Editing a minibinder against an AbiV family abortive infection protein

The target was an AbiV family abortive infection protein from Micrococcales, possibly a single domain of it.

Target sequence: MAQGSEFSSQQWLNGLLPEITSARRVLASADRLLRQDGTLERDIDAVLATYSIGVERLMKLALGTAAVSRGEGWPRNMGSTRQGWGHALDEMDERLRKTIREAVMVGGWDHQKLLDSWVCTLDNDPVWAATIKALRNYADAGRYHHLDQIRGGDVHSRSSWEMWEEVERAAIDGDAALTDHYLRTQNGAEFAPFEKALRHTVADAIKRWIAIVCLFGFHGVLGEDWKVMGADALPEDAIPVRALPGCDSR

Starting binder sequence: MEEELIELFKFFLNSLLESKEKIMKRFKNVKKVDELTELAEKVFKRQLRIIKALFVDELDSEEEKKNIEKEVEEEIKELEEFVKELKKEEKEKK

A model of the two together, with the target as the first chain:
């Protein structure tokens, strides 16, 4: 009978609010870990684990509230591994991007050109594309790797650090200042300042992705509940609006 | 430019206030004062501060920074008065 075009007060207070608060806090913790000085390779599993939890929760909330706003109800298999919703973060990312793109393509939104540029950014950010692959690889490895090793099964995944090197490569290739900094390390410049700049560049890219997904909420692209939930998911040390560049050339 | 940022700020603020009004009407029918208080003070005040933070440091004009801060503060004050009225009504029912 009650299709799910809107949430009850109990669903909001006991479900949505605690979950979005948890996602925001987990993502803030991941951001701090990634920006932290020290040897990232040693800590990369903690960084990926923490981001995986926060990103998965954020995407499920965005997709779920969008589905409810369309009258489809909360997706029943949100936590099932059979449907690719569990730890298939790359598939979930594709679904979220498709949902946003299709809603924005309807047209007639306030600030339509801004929304178009954000869709372009979501579809064309090479740092995020590499990041979501690393997060998917970690989630698969973490879920199956430990169990299969105990039982003697084989789990074929690339190491977390190998996946992260692809994230770093994407960040360096996409940033002229960072590329120049990298080249200077080949001439004896200290590596530590370069590594710090690299970690901050990646952390900023992830925070930018979070911000864009949340900011679509103010336009109603993902429904009325995401207007409030997305706003609550924004980091407290929010990325300035000018730091969310459009992708007009594409 | 700065004018476009101010216009976007007002759009974001109005969008949030519209959603706040709809949700508060939904929760008022449930008649749970403590839950409405928590939602208003904890969630919406935080969101108002976040909207301010998205724009304030992007502006060059100190006057416009103060205008944004003032507008957000006025909305927070209105929210606080709403909470006081809810608590007064609950007290009068007892």
């Amino acid at each position: 009978m009650a299709q799910g075009s809107e949430f009850s007060s109990q669903q909001w207070l006991n479900g949505l609010l605690p979950e979005i608060t948890s996602a925001r806090r987990v993502l803030a913790s991941a951001d701090r870990l990634l920006r932290q000085d020290g040897t990232l390779e040693r800590d990369i599993d903690a960084v990926l684990a923490t981001y995986s939890i926060g990103v998965e929760r954020l995407m499920k909330l965005a997709l779920g509230t969008a589905a409810v706003s369309r009258g489809e109800g909360w997706p029943r298999n949100m936590g099932s591994t059979r449907q690719g919703w569990g730890h298939a973060l790359d598939e979930m990312d594709e679904r979220l991007r498709k949902t946003i793109r299709e809603a924005v393509m309807v047209g007639g939104w306030d600030h339509q050109k801004l929304l178009d540029s954000w869709v372009c950014t979501l579809d064309n950010d090479p740092v995020w594309a590499a990041t979501i692959k690393a997060l998917r690889n970690y989630a698969d490895a973490g879920r199956y790797h430990h169990l299969d090793q105990i039982r003697g099964g084989d789990v074929h995944s690339r190491s977390s650090w190998e996946m992260w090197e692809e994230v770093e490569r994407a960040a360096i290739d996409g940033d002229a200042a960072l590329t120049d900094h990298y080249l200077r390390t080949q001439n004896g410049a200290e590596f530590a300042p370069f590594e710090k700049a690299l970690r901050h560049t990646v952390a900023d890219a992830i925070k930018r992705w979070i911000a864009i997904v949340c900011l679509f909420g103010f336009h109603g692209v993902l429904g009325e509940d995401w207007k409030v939930m997305g706003a609550d998911a924004l980091p407290e040390d929010a990325i300035p609006v000018r730091a969310l560049p459009g992708c007009d050339s594409r | 430019m700065e004018e476009e940022l101010i216009e976007l700020f007002k759009f974001f603020l109005n969008s949030l206030l519209e959603s706040k009004e709809k949700i508060m009407k939904r929760f008022k029918n449930v008649k749970k004062v403590d839950e409405l208080t928590e939602l208003a003070e904890k969630v919406f005040k935080r969101q108002l501060r976040i909207i301010k933070a998205l724009f304030v440091d992007e502006l060059d004009s100190e006057e416009e920074k103060k205008n944004i801060e003032k507008e957000v503060e006025e909305e927070i004050k209105e929210l606080e008065e709403f909470v006081k009225e809810l608590k007064k009504e609950e007290k009068e029912k007892k």

All structures and outcomes below are computed predictions, and none has been tested experimentally.

The first mutant, Ile23Leu/Glu58Ser, was predicted to gain affinity over the starting design. In the binder's first helix, Leu23 still lay against the target's Trp12 but no longer reached Val228. At the end of the second helix, Glu58 had formed a salt bridge with the target's Arg242; Ser58 instead hydrogen-bonded to the backbone of Val241 and Arg242. A short hydroxyl side chain may suit this exposed backbone, although the two edits could not be credited separately. Both were kept, and this mutant became the incumbent.

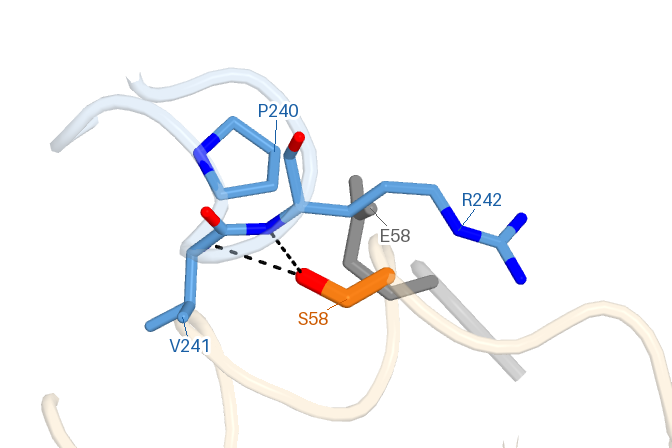
Glu58Ser beside the target's Pro240, Val241 and Arg242, with the old side chain in gray, the new one in orange and target residues in blue. Dashes in these pictures mark polar contacts in a single prediction; some don't hold up in repeat predictions, and the text doesn't count them.

When the binder carried Ser15Ala/Val43Lys, its predicted affinity held about steady. Ala15, in the first helix, still touched the target's Phe218 but lacked the hydroxyl that had bonded to that residue's backbone. In the second helix, Lys43 preserved valine's contact with the target's Leu17 and added a salt bridge to Asp232 and a hydrogen bond to Thr21, while approaching the like-charged Arg24. Gains and losses may have cancelled, and the incumbent stayed.

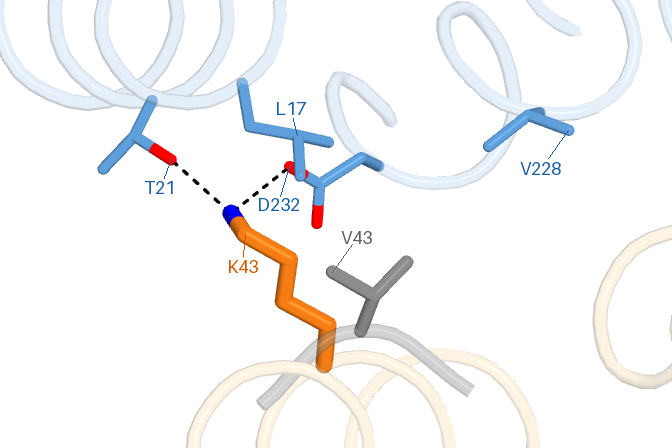
Val43Lys with the target's Leu17, Thr21, Val228 and Asp232.

The Phe12Tyr/Val43Lys form performed better than the incumbent in the predictions. In the first helix, Phe12 had rested on the target's Leu215, Phe218 and His219. Tyr12 let go of Leu215 but hydrogen-bonded to His219, as a ring bearing a hydroxyl can. Lys43 again paired with the target's Asp232, which lost its salt bridge to the binder's Arg46, and this time the lysine also bonded to the backbone of the target's Val228. The contrast with the previous mutant suggested that Tyr12 helped, though retaining Ser15 could also have mattered. Both edits were carried forward.

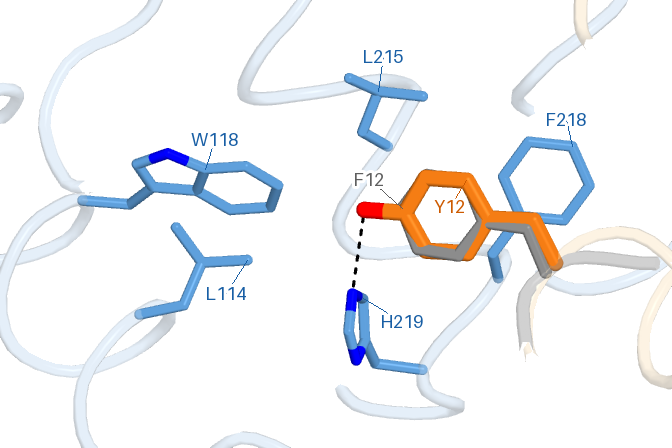
Phe12Tyr among the target's Leu114, Trp118, Leu215, Phe218 and His219.

With Glu7Gln/Ile50Phe, predicted affinity fell. Binder position 7 only grazed the target's His111 with either side chain. In the second helix, Phe50 reached the target's Ala238 as well as Leu234, but the binder's Arg46, a turn away, lost its salt bridge to the target's Glu236. The bulkier ring may have disturbed the fit along this target loop. Neither edit was kept.

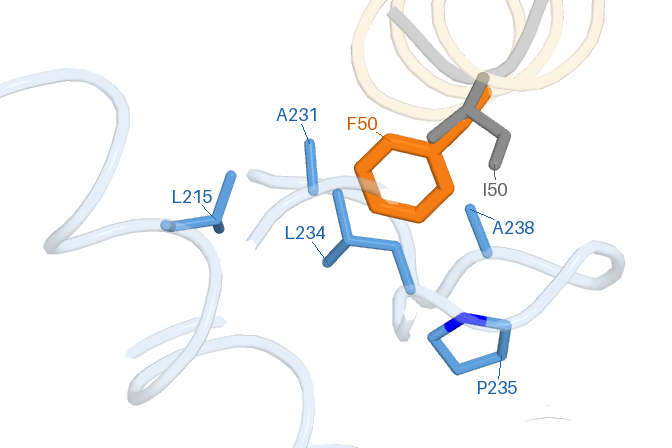
Ile50Phe near the target's Leu234, Pro235 and Ala238.

Next the binder was modified by Lys43Tyr/Ser58Asp, and its computed affinity dropped. Tyr43 hydrogen-bonded to the target's Thr21 and the Leu17 backbone, but gave up the bond to Val228 and, being neutral, could form no salt bridge with Asp232. Asp58 lost serine's side-chain bonds to the target backbone without forming a salt bridge to Arg242. Either loss could explain the result, and the incumbent stood.

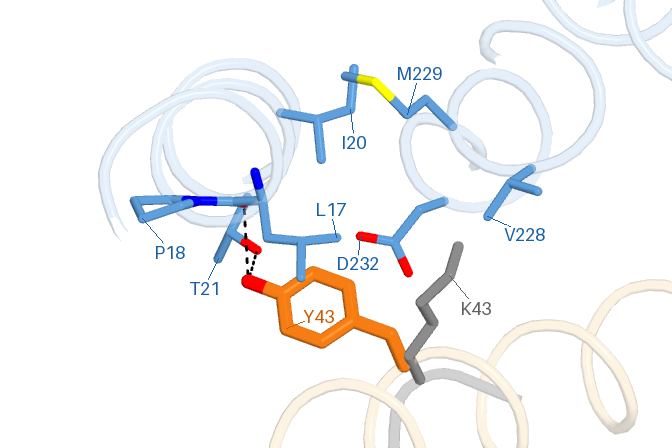
Lys43Tyr with the target's Leu17, Thr21, Val228 and Asp232.

Ser19Trp/Arg26His/Ser58Glu produced looser predicted binding than the incumbent. In the first helix, Trp19 still touched the target's Val228 but dropped serine's hydrogen bond to the Lys227 backbone. Arg26 had paired with the target's Glu6, bonded to the backbone of Phe7 and leaned on Trp12, whereas the shorter, mostly neutral His26 made no lasting contact. Glu58 also forfeited serine's side-chain bonds. With polar links lost at separate sites, no single edit could be blamed, and all were discarded.

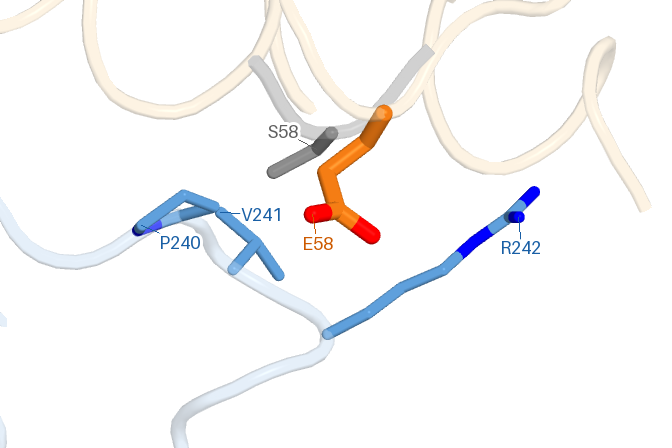
Ser58Glu beside the target's Pro240, Val241 and Arg242.

The Lys43Val/Ser58Glu mutant, which restored two starting residues, was predicted to lose affinity. Val43 touched only the target's Leu17. Salt bridges returned between the binder's Arg46 and the target's Asp232, and between the binder's Glu58 and the target's Arg242, but apparently did not compensate. This suggested that Lys43, Ser58 or both were contributing, and both remained.

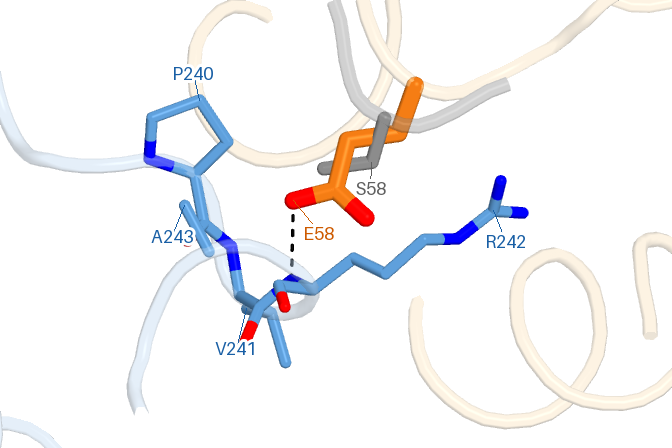
Ser58Glu with the target's Pro240, Val241, Arg242 and Ala243.

When the binder carried Phe11Leu/Glu18Ser/Leu36Met, its modelled affinity barely changed. In the first helix, Phe11 had spanned the target's Asp110, His111 and His219, while the smaller Leu11 reached only His219. Ser18 lost glutamate's salt bridge with the target's Lys227, and Met36, in the second helix, sat on the target's Leu13 as leucine had. The lost contacts may have been dispensable, but the incumbent was retained.

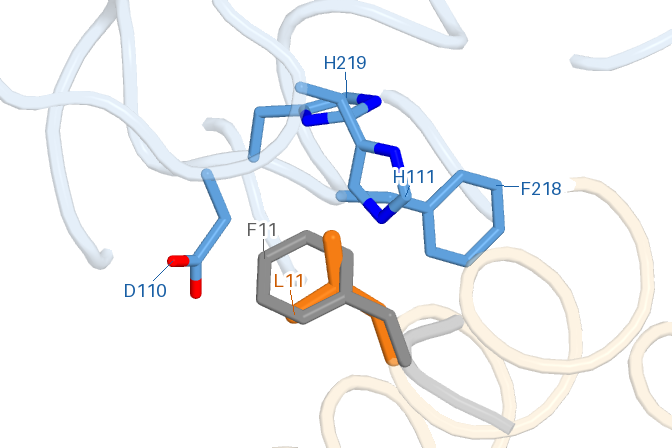
Phe11Leu near the target's Asp110, His111, Phe218 and His219.

The Tyr12Asn/Arg46Asp/Phe55Val form performed far worse than the incumbent in the predictions. No reliable bound arrangement emerged, so only the old contacts offered clues. Asn12 removed the ring that had lain on the target's Phe218 and His219, and Val55 shrank a second-helix side chain covering the target's Val241. Arg46 had paired with the target's Glu236 and bonded to the backbone of Asp232 and Leu234, so aspartate would probably face repulsion from the acidic residues there. All three edits were dropped.

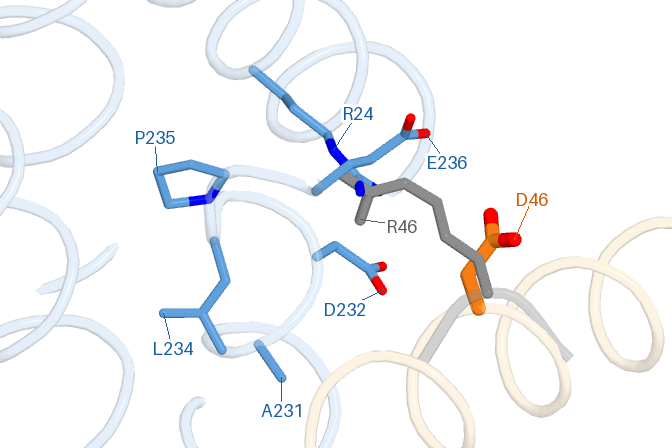
Arg46Asp with the target's Arg24, Asp232, Leu234 and Glu236.

With Phe11Arg/Ser15Met, expected affinity declined. Arg11 formed a salt bridge with the target's Asp110 but left His111 and His219. Met15 touched the target's Phe218 and Lys227 without serine's hydrogen bond, and the binder's Glu18 lost its pairing with Lys227. Since leucine at 11 and alanine at 15 had appeared in neutral mutants, the cost may have come from charge at the former or bulk at the latter. The incumbent stayed.

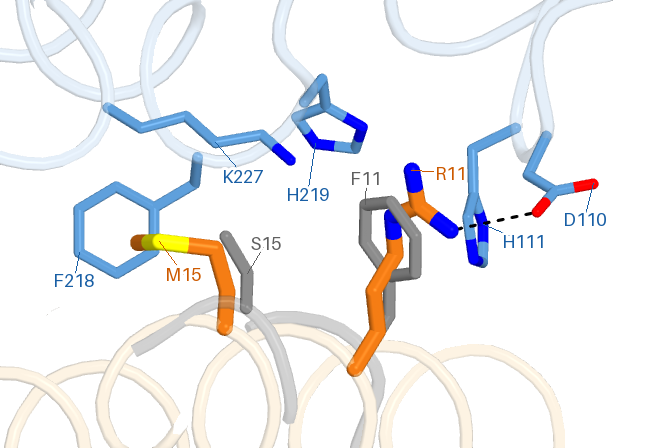
Phe11Arg and Ser15Met with the target's Asp110, His111, Phe218, His219 and Lys227.

The binder was then modified by Ser19Pro/Phe55Glu, and its predicted affinity fell sharply. The complex could not be modelled with confidence. Proline lacks a backbone NH and may have distorted the first helix where Ser19 had met the target's Lys227 and Val228. Glu55 replaced the ring against the target's hydrophobic Val241 with a charge. Either change could have been responsible, and neither was kept.

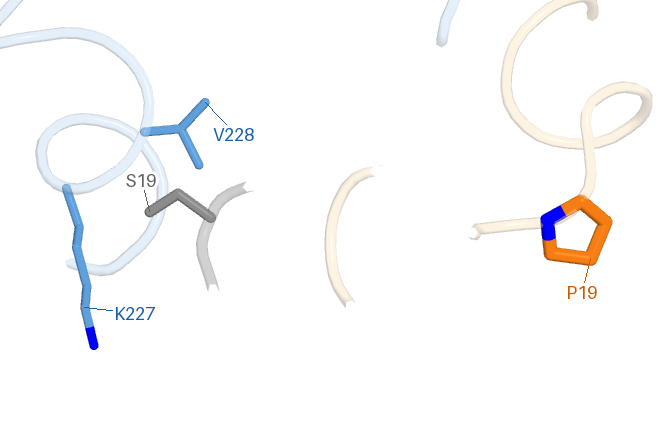
Ser19Pro, laid onto the earlier design's pose, beside the target's Lys227 and Val228.

Leu16Tyr/Leu36Ala/Gln47Val produced tighter predicted binding than the incumbent. In the first helix, Leu16 had only brushed the target's Phe218, and Tyr16 had no persistent contact. Ala36 still met the target's Leu13. In the second helix, Gln47 had hydrogen-bonded to the target's Asp232 and the Val228 backbone, whereas Val47 nestled against Phe218. The binder's Arg49 also gained a salt bridge to the target's Glu236. A compact nonpolar group may suit the surface by Phe218, but the contacts did not single out a cause. This mutant became the incumbent.

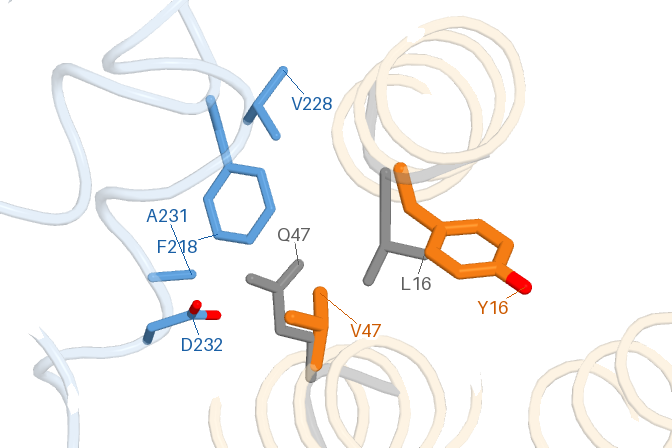
Gln47Val and Leu16Tyr with the target's Phe218, Val228, Ala231 and Asp232.

The Leu8Trp/Lys43Arg mutant was predicted to lose affinity. In the first helix, Trp8 kept leucine's contacts with the target's His111 and Leu114 and extended to Trp118, Val241 and Cys247. Arg43 preserved the salt bridge with the target's Asp232 but lost the packing and backbone bond at Val228, while the binder's Glu18 and Ser19 released the target's Lys227. The larger side chains may have shifted the helices, outweighing the added contact. Both edits were set aside.

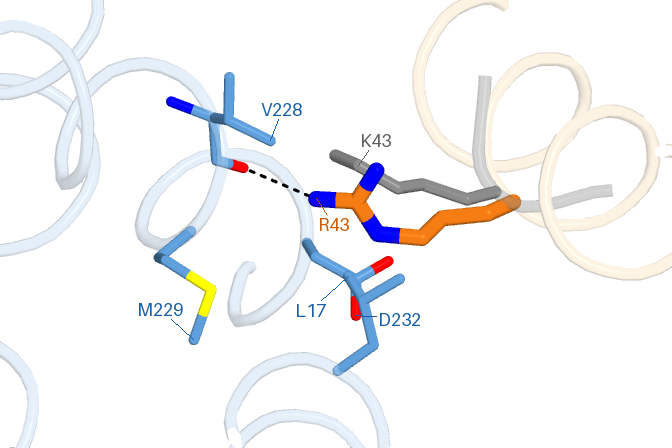
Lys43Arg with the target's Leu17, Val228, Met229 and Asp232.

When the binder carried Ser19Ala/Glu92Lys, its computed affinity stayed about level. Ala19 remained against the target's Val228 without the bond to Lys227, and position 92, in the binder's third helix, had no stable target contact before or after. Small size may therefore matter more than the hydroxyl at 19. The incumbent was unchanged.

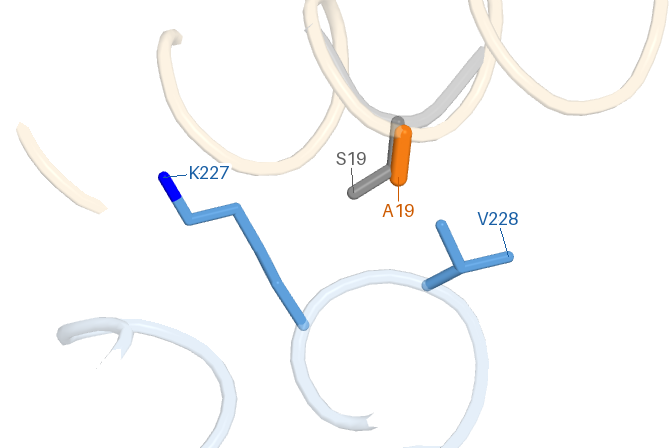
Ser19Ala beside the target's Lys227 and Val228.

The best design overall carried Phe12Tyr/Leu16Tyr/Ile23Leu/Leu36Ala/Val43Lys/Gln47Val/Glu58Ser. It had a confidently modelled interface and far better predicted binding than the start.

Final binder sequence: MEEELIELFKFYLNSYLESKEKLMKRFKNVKKVDEATELAEKKFKRVLRIIKALFVDSLDSEEEKKNIEKEVEEEIKELEEFVKELKKEEKEKK

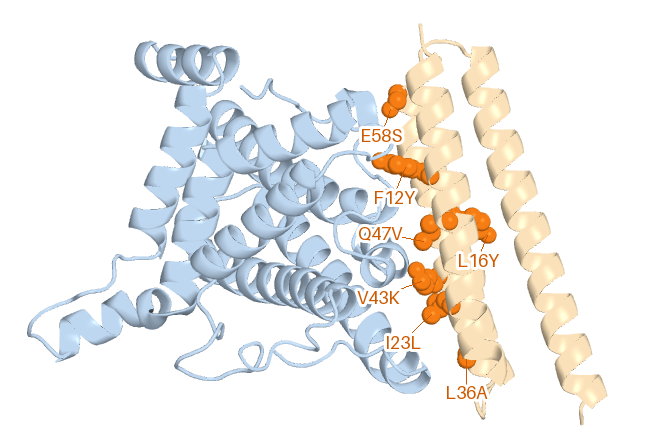
The whole final complex, with the target in pale blue, the binder in pale orange and side chains that differ from the start as orange spheres.

The predictions favored a binder whose first two helices combined hydrophobic packing with well-placed polar groups, although the edits came in combination and individual preferences remain inferences. On the binder, Tyr12 and the nonpolar Val47 and Ile51 covered the target's Phe218, with Tyr12 also bonding to His219. The binder's Leu8 and Phe11 met the target's His111, its Leu23 and Phe27 met Trp12, and its Leu54 and Phe55 met Val241. Positive side chains suited the target's acidic residues: binder Arg26 for Glu6, Lys43 for Asp232, and Arg46 and Arg49 for Glu236. Small residues were preferred at binder positions 15 and 19, and serine at 58 for the target backbone at Val241 and Arg242.

The predictions argued against added bulk at binder positions 8, 15, 19 and 50, charge at 11, acidic residues at 58, and replacing Arg26 or Lys43, even when the substitute made new contacts. Most to be avoided were combinations that removed the rings at 12 or 55, reversed the charge at 46 or put proline within the first helix.